Mutations in an antibody Fv designed against a Rhodococcus DUF3263 protein

The target was a DUF3263 domain-containing protein from Rhodococcus: MDLHEKDMLAFARTWQPYGGNDDQILPEFGISEPTFYQRVLALLARPRTVGLGDEERKALITFCMAKLREYGYPQRDRPGMTRQRAIRHS

The starting Fv, with its heavy (H:) and light (L:) chains each numbered sequentially, was: VH: QVQLQQSGPRLVRPSQTLSLTCAISGDSVSNREVSWSWIRQSPSRGLEWLGRTRLATQWGNDYAVSVKSRITVNPDTSRNQFTLQLNSVTPEDTALYYCARGPRFWALGGEGFDYWGQGTLVTVSS VL: QSALTQPASVSGSPGQSITISCTGTSSEGGKLIYVSWYQQHPDKAPKVLLYEVSKRASGVSSRFSGSKSGNTASLTISGLQAEDQADYHCSSLASRRSYVFGGGTKLTVL

Structure prediction before any mutation:
């Protein structure tokens, strides 16, 4: 896990108990809120996320998925399907 | 190597402004990986966090609710320091004032308040 | 009064283990989110011992350990030494971008 990924995870851990801090994501990381939560969710899917107990990990996964649902980016159980199913229209 | 050196007056009259300076060596006040805080200590209230300044994309400040209406914390990048101004002081503001370096993300992104100034005892008395 | 409650004093003999508690109140600071511990000798600034409940700061002896259960965090000092005689402060992140500290505990080494 590189420094950028460690910082995103640290940010998510800090603010998850307070419902997030979404308006600070762009200033801190230069990415959109959906992109931020997609990346944190991907980090949490890796085995042995550093310094993270099972209960906190589960809480963060639930939190990221709820955020993504709110932004219109629901996550699926089938990794990779979303990238392969891009809809071609205007 | 990181050292915080405080300066400022030790006696302030009620209703005046308390002003303290914290000079930084071995680090930069513009270091985006940390934050810069003022914390005071008195026998009646113990340690009390007052506020901080931090550089993200721009400078930001956070203040304790108890002093929010009276406090300003300012960075000075040219002198590599930061200041405390506390307006309209009363004898209840008599305390030992510390500056300290803190974590980037409040509780994460650092080892808590890891460097402290030497402390300045400020007496508010008429 | 503090949002975090610590005993005013504790004591122990050299070589013993002692525990200092930090209990949140029912208010905002009582959540005990990301607890830290600081050691303060007379006429000195505080020094961080532990952060994130149980992580030791750089250069801090493994004799210092931390834990949290429910609304109470604990600092344990094993193998008590004379230089451990100091004041000990806990802190927590408060819910509105602030920190709260406990009232402090004076440790006397007998």

All structures and outcomes here were computed rather than measured, with each mutation's effect inferred from a predicted interface.

The first variant changed H:phenylalanine 105 to methionine in CDR-H3, and predicted binding stayed about the same. The phenylalanine had packed against the target's Asp7, Ala10, Phe11 and Glu28, with a backbone hydrogen bond to Thr14 (target residues carry no prefix). Methionine kept Asp7, Phe11 and Glu28 but lost the rest, and the neighbouring H:Arg104 lost its salt bridge to Glu28. An unfavourable approach between the acidic H:Glu33 and Asp7 also disappeared, which may have offset those losses. The starting design remained the parent.

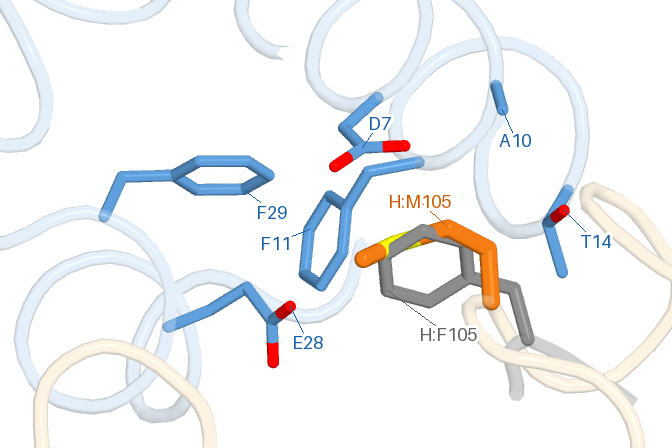
H:phenylalanine 105 (old side chain, gray) to methionine (new, orange), with target Asp7, Ala10, Phe11, Thr14, Glu28 and Phe29 in blue. Here and below, any dashes link polar atoms that lie close in one sampled model; a bond that most other predictions lack is treated as absent in the text.

Mutating H:threonine 57 to isoleucine in CDR-H2 improved the modelled interface. Threonine had rested only on Pro27, whereas isoleucine covered Pro27, Glu28 and Phe29 at the end of a target helix. Both side chains are beta-branched, but the larger, wholly nonpolar one probably suited the proline and phenylalanine rings better. This variant became the parent.

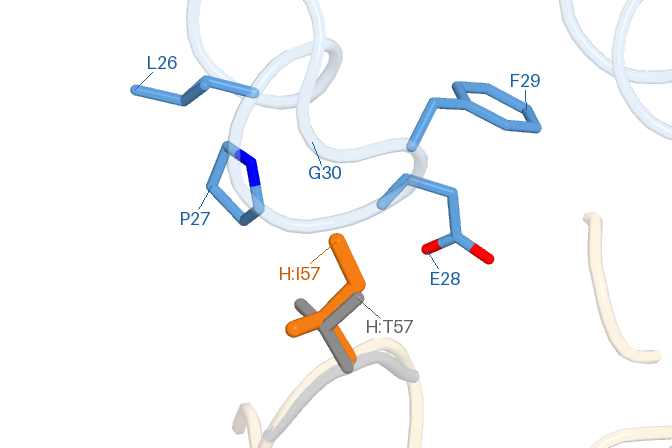
H:threonine 57 to isoleucine beside target Leu26 through Gly30, with the old binder laid onto the new pose.

With L:serine 95 changed to methionine in CDR-L3, the Fv was predicted to bind more weakly. The serine had sat against Tyr18. The variant could not be placed on the target with confidence, so crowding by the longer side chain was only a possible explanation. Serine stayed.

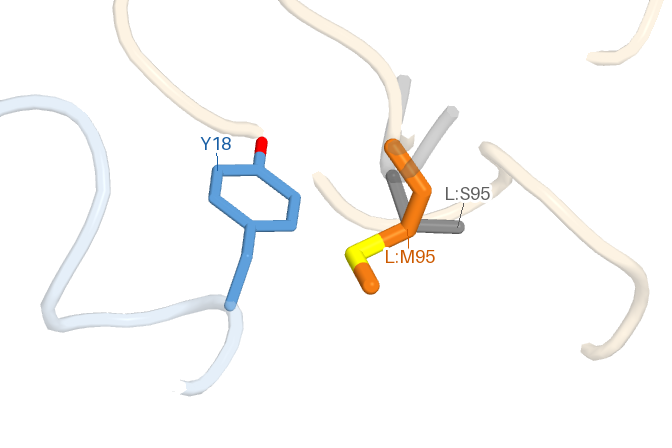
L:serine 95 to methionine near target Tyr18, with the variant laid onto the parent's pose.

The change of H:leucine 108 to alanine in CDR-H3 was expected to give a weaker binder. Leucine had lain against Ala10 and Arg13, about a helical turn apart, while alanine only grazed Thr14. A lone methyl group was presumably too short to cover that face of the helix, and leucine was kept.

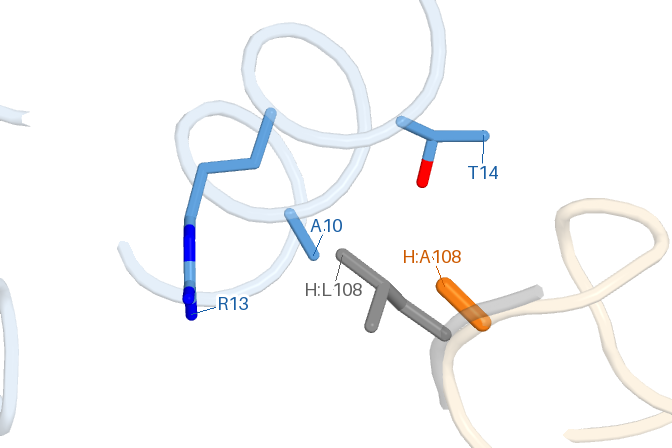
H:leucine 108 to alanine, with target Ala10, Arg13 and Thr14.

Changing L:leucine 93 to tryptophan in CDR-L3 made little difference to predicted binding. Either residue packed against Trp15 and Tyr18 and made a backbone hydrogen bond to Tyr18. Elsewhere, L:Ile33 picked up Tyr18 and L:Arg96 reached Trp15 and Asn21, but H:Arg104 lost its salt bridge to Glu28 and H:Phe105 its backbone bond to Thr14. The gains and losses may have cancelled, and the parent was unchanged.

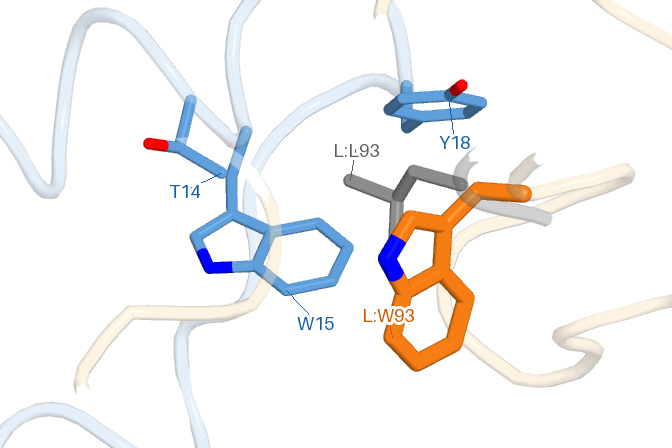
L:leucine 93 to tryptophan, with target Thr14, Trp15 and Tyr18.

When H:arginine 54 was mutated to glycine in CDR-H2, the modelled interface deteriorated sharply. Arginine had formed a salt bridge with Glu28, and the glycine variant had no reliable pose. Glycine removes the whole side chain and loosens the backbone, so the loss could not be assigned to charge alone. The mutation was dropped.

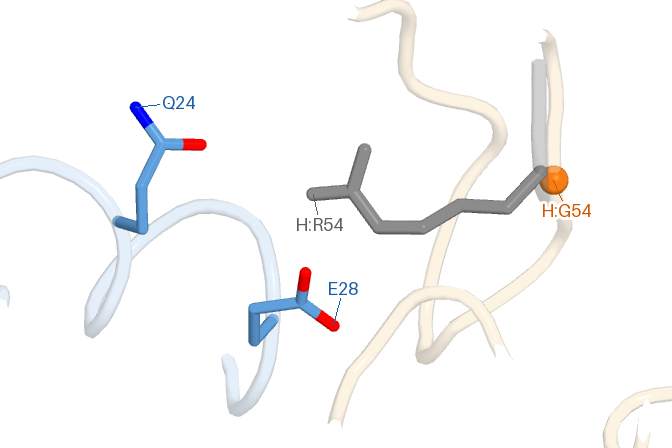
H:arginine 54 to glycine, with target Gln24 and Glu28.

At the same position, H:arginine 54 to tyrosine gave a variant predicted to bind more tightly. Tyrosine gave up the salt bridge and only brushed Gln24 and Glu28, so its own contacts did not explain the gain. Around it, H:Trp106 gained packing on Thr14 and L:Ile33 on Tyr18, while Asp7 lost both its salt bridge with H:Arg104 and its unfavourable neighbour H:Glu33. Taken with the glycine result, this suggested that a substantial side chain mattered more here than a positive charge. The tyrosine joined H:Ile57 in the parent.

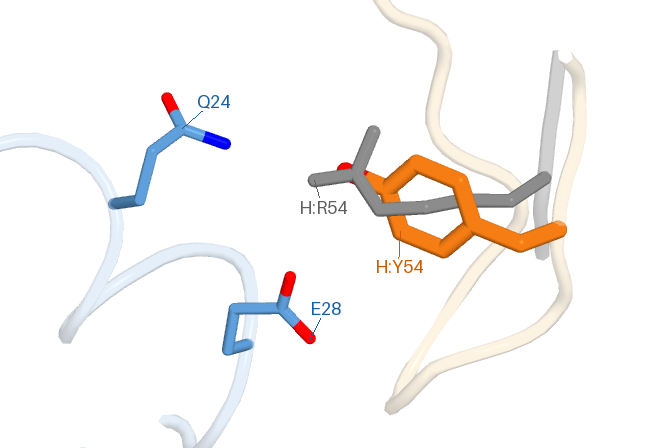
H:arginine 54 to tyrosine, with target Gln24 and Glu28.

The variant taking L:arginine 97 to serine in CDR-L3 was predicted to bind worse. Arginine had stretched along Trp15, Asn21 and Gln24, with a hydrogen bond to Asn21 and a salt bridge to Asp23. Serine preserved only the hydrogen bond, and H:Ile57 also came away from Glu28. That bond apparently could not make up for the lost reach, so arginine stayed.

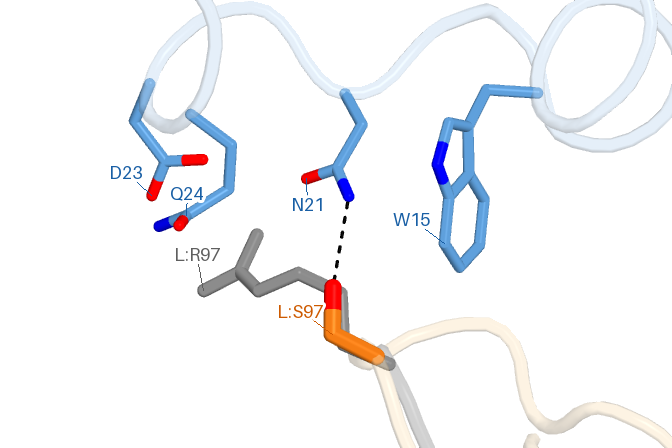
L:arginine 97 to serine, with target Trp15, Asn21, Asp23 and Gln24.

Back in CDR-H2, H:isoleucine 57 to tyrosine made the modelled interface deteriorate. In this parent, isoleucine packed against Glu28 and Phe29. Tyrosine shifted its packing to Phe29 and the loop residue Gly30, and met Glu28 through a hydrogen bond between the two backbones. A compact aliphatic group seemed to fit this helix end better than a long aromatic one, and isoleucine was retained.

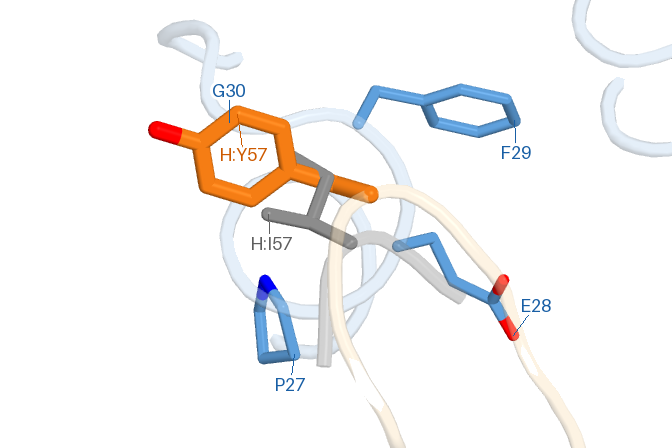
H:isoleucine 57 to tyrosine, with target Pro27, Glu28, Phe29 and Gly30.

An Fv with L:alanine 94 mutated to tyrosine in CDR-L3 was expected to be a much weaker binder. Alanine had lightly touched Trp15 and Tyr18, while tyrosine found no consistent partner. L:Ser95 lost Tyr18, and L:Arg97 lost its packing on Trp15 and hydrogen bond to Asn21 as L:Arg96 moved onto those residues. The bulky ring probably forced the loop into a poorer arrangement. Alanine was kept.

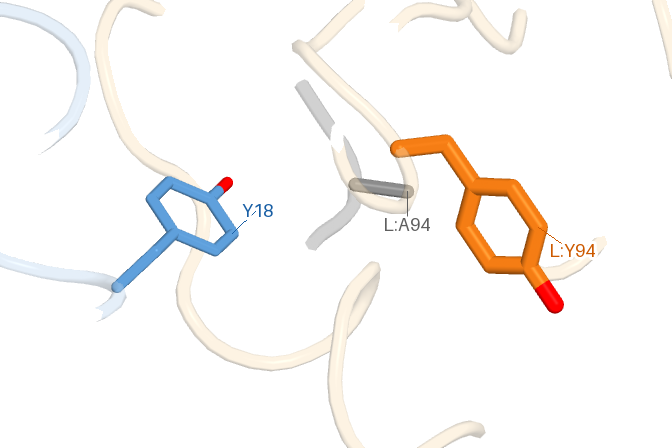
L:alanine 94 to tyrosine, with target Tyr18.

Predicted binding became far worse on changing L:arginine 97 to isoleucine. The new side chain only skimmed Asn21 and Gln24, without arginine's packing on Trp15, hydrogen bond to Asn21 or salt bridge to Asp23. Isoleucine cannot make those polar interactions, and branching so close to the backbone may also have suited the loop poorly. The parent stood.

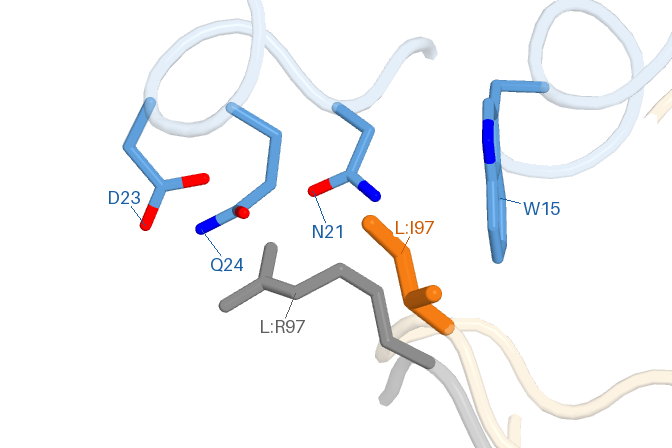
L:arginine 97 to isoleucine, with target Trp15, Asn21, Asp23 and Gln24.

When H:glycine 60 was mutated to leucine in CDR-H2, the modelled interface improved greatly. Glycine had made no lasting contact, whereas leucine packed against Pro27 and Glu28. Its neighbours engaged too: H:Tyr54 now packed on Glu28 and hydrogen-bonded to it, and H:Gln58 bonded to the Pro27 backbone. In CDR-H3, H:Phe105 lost its contacts with Thr14 and Phe29, and H:Trp106 left Thr14. Leucine likely filled an empty space and settled CDR-H2 against the helix, outweighing those losses. This variant became the parent.

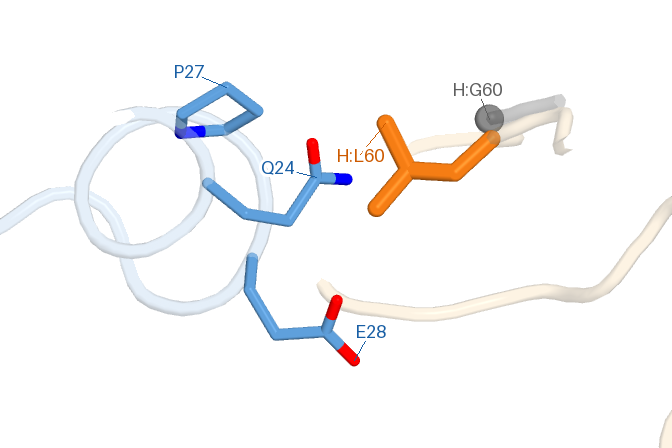
H:glycine 60 to leucine, with target Gln24, Pro27 and Glu28.

In CDR-H3, H:alanine 107 to tyrosine produced a variant predicted to bind much more weakly. Alanine had nestled against Arg13 and Thr14, with a backbone hydrogen bond to Thr14. Tyrosine held none of these contacts, and although H:Phe105 regained its backbone bond to Thr14, L:Arg97 lost the salt bridge it made with Glu28 in this parent. There was probably no room for a ring where the loop ran so close to the helix, and alanine stayed.

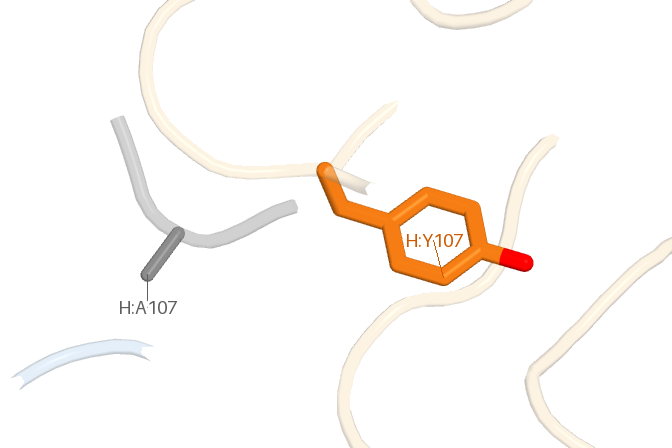
H:alanine 107 to tyrosine, with the old binder laid onto the new pose and no target residue near enough to draw.

Mutating L:alanine 94 to threonine left the modelled interface about as good as before. Threonine made the same glancing contacts with Trp15 and Tyr18, and L:Ser95 gained packing on Tyr18. The position seemed to accept a modest increase in size, though not the bulk of tyrosine. The mutation was not carried forward.

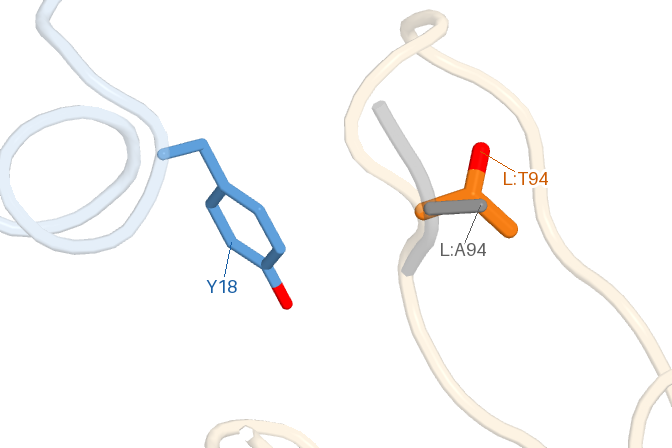
L:alanine 94 to threonine, with target Tyr18.

With L:arginine 97 changed to leucine, the Fv was expected to bind about as well as the parent. Arginine had packed along Trp15, Asn21 and Gln24 and paired with Glu28, yet leucine made no persistent contact, so the contacts did not explain the tolerance. Serine and isoleucine had been tried before H:Leu60 was present, and a better-seated CDR-H2 may have made this position less important. Leucine's shape could also have suited the loop better. The parent kept arginine.

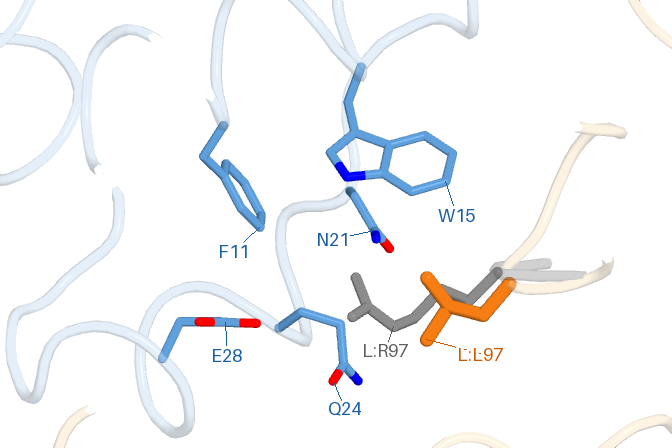
L:arginine 97 to leucine, with target Phe11, Trp15, Asn21, Gln24 and Glu28.

The mutation of L:serine 92 to arginine in CDR-L3 had no clear effect on predicted binding. Both residues only brushed Tyr18, and the added charge found no partner. H:Ala107 gained packing on Ala10, while L:Ile33 lost Tyr18 and L:Arg97 lost its salt bridge to Glu28. The position appeared peripheral, and serine remained.

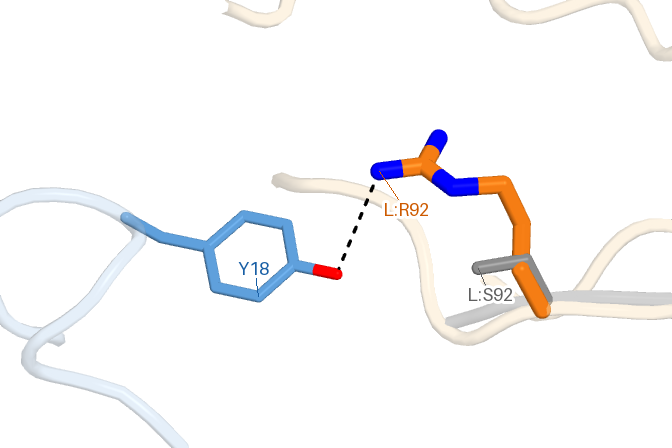
L:serine 92 to arginine, with target Tyr18.

Changing H:leucine 60 to threonine caused a large deterioration in the modelled interface. Leucine's packing on Pro27 and Glu28 vanished with nothing stable in its place. H:Ile57 also lost Glu28, H:Gln58 its bond to the Pro27 backbone, and L:Arg97 its salt bridge. Threonine was probably too short and polar to hold this patch together, so leucine stayed.

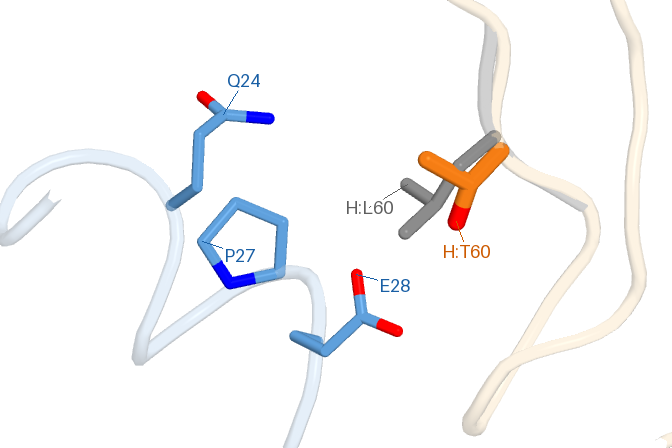
H:leucine 60 to threonine, with target Gln24, Pro27 and Glu28.

The variant taking H:leucine 60 to arginine was predicted to bind far worse. Its own contacts looked favourable, since arginine still packed on Pro27 and Glu28 and added a hydrogen bond to Gln24 and a salt bridge to Glu28. However, H:Gln58 lost its bond to Pro27, and L:Arg97 lost both its packing on Asn21 and its salt bridge to Glu28. The new arginine may have merely displaced another partner of Glu28 while paying the cost of partly burying a charge. It was not adopted.

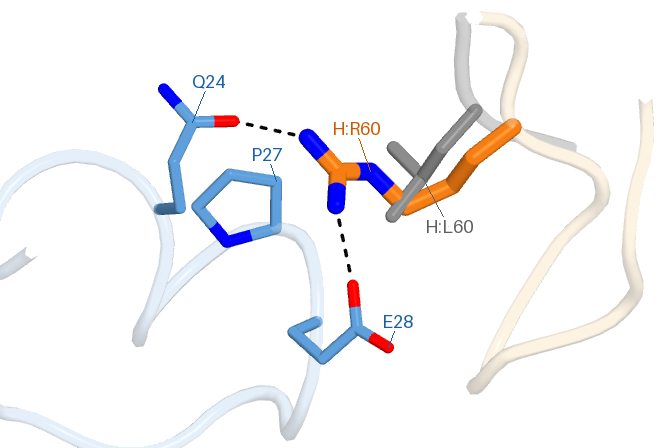
H:leucine 60 to arginine, with target Gln24, Pro27 and Glu28.

The best design overall combined H:threonine 57 to isoleucine, H:arginine 54 to tyrosine and H:glycine 60 to leucine. It had a confidently modelled interface and was predicted to bind far better than the start.

Its sequence was: VH: QVQLQQSGPRLVRPSQTLSLTCAISGDSVSNREVSWSWIRQSPSRGLEWLGRTYLAIQWLNDYAVSVKSRITVNPDTSRNQFTLQLNSVTPEDTALYYCARGPRFWALGGEGFDYWGQGTLVTVSS VL: QSALTQPASVSGSPGQSITISCTGTSSEGGKLIYVSWYQQHPDKAPKVLLYEVSKRASGVSSRFSGSKSGNTASLTISGLQAEDQADYHCSSLASRRSYVFGGGTKLTVL

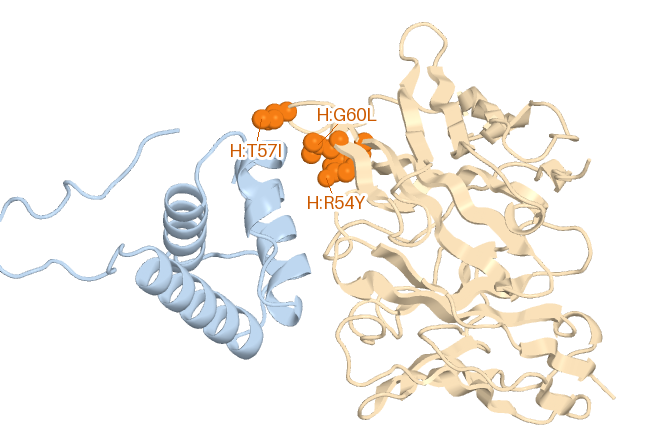
The whole final complex, with the target pale blue, the binder pale orange and the side chains that differ from the start as orange spheres.

For this target, the predictions favoured covering Pro27, Glu28 and Phe29 with medium-sized aliphatic side chains from CDR-H2, namely H:Leu60 and H:Ile57. H:Tyr54 and H:Gln58 supported them with hydrogen bonds to Glu28 and the Pro27 backbone. Although Glu28 is acidic, H:Tyr54 and H:Leu60 were each preferred to an arginine that formed a salt bridge with it.

Along the target's Asp7 to Tyr18 stretch, the favoured design paired H:Arg104 with Asp7 and nearby Glu28, and used a large hydrophobic residue at H:105 (phenylalanine or methionine), a small one at H:107 and leucine's reach at H:108. L:Lys31, L:Ile33, L:Tyr34 and L:Leu93 gathered around Tyr18, while L:Arg97 spanned Trp15, Asn21 and Gln24, though leucine was tolerated there with H:Leu60 present.

The predictions argued against tyrosine at H:57, H:107 or L:94, methionine at L:95, and serine or isoleucine at L:97. They also disfavoured cutting back the side chains at H:54 and H:108, or replacing H:Leu60 with a short polar or positively charged residue.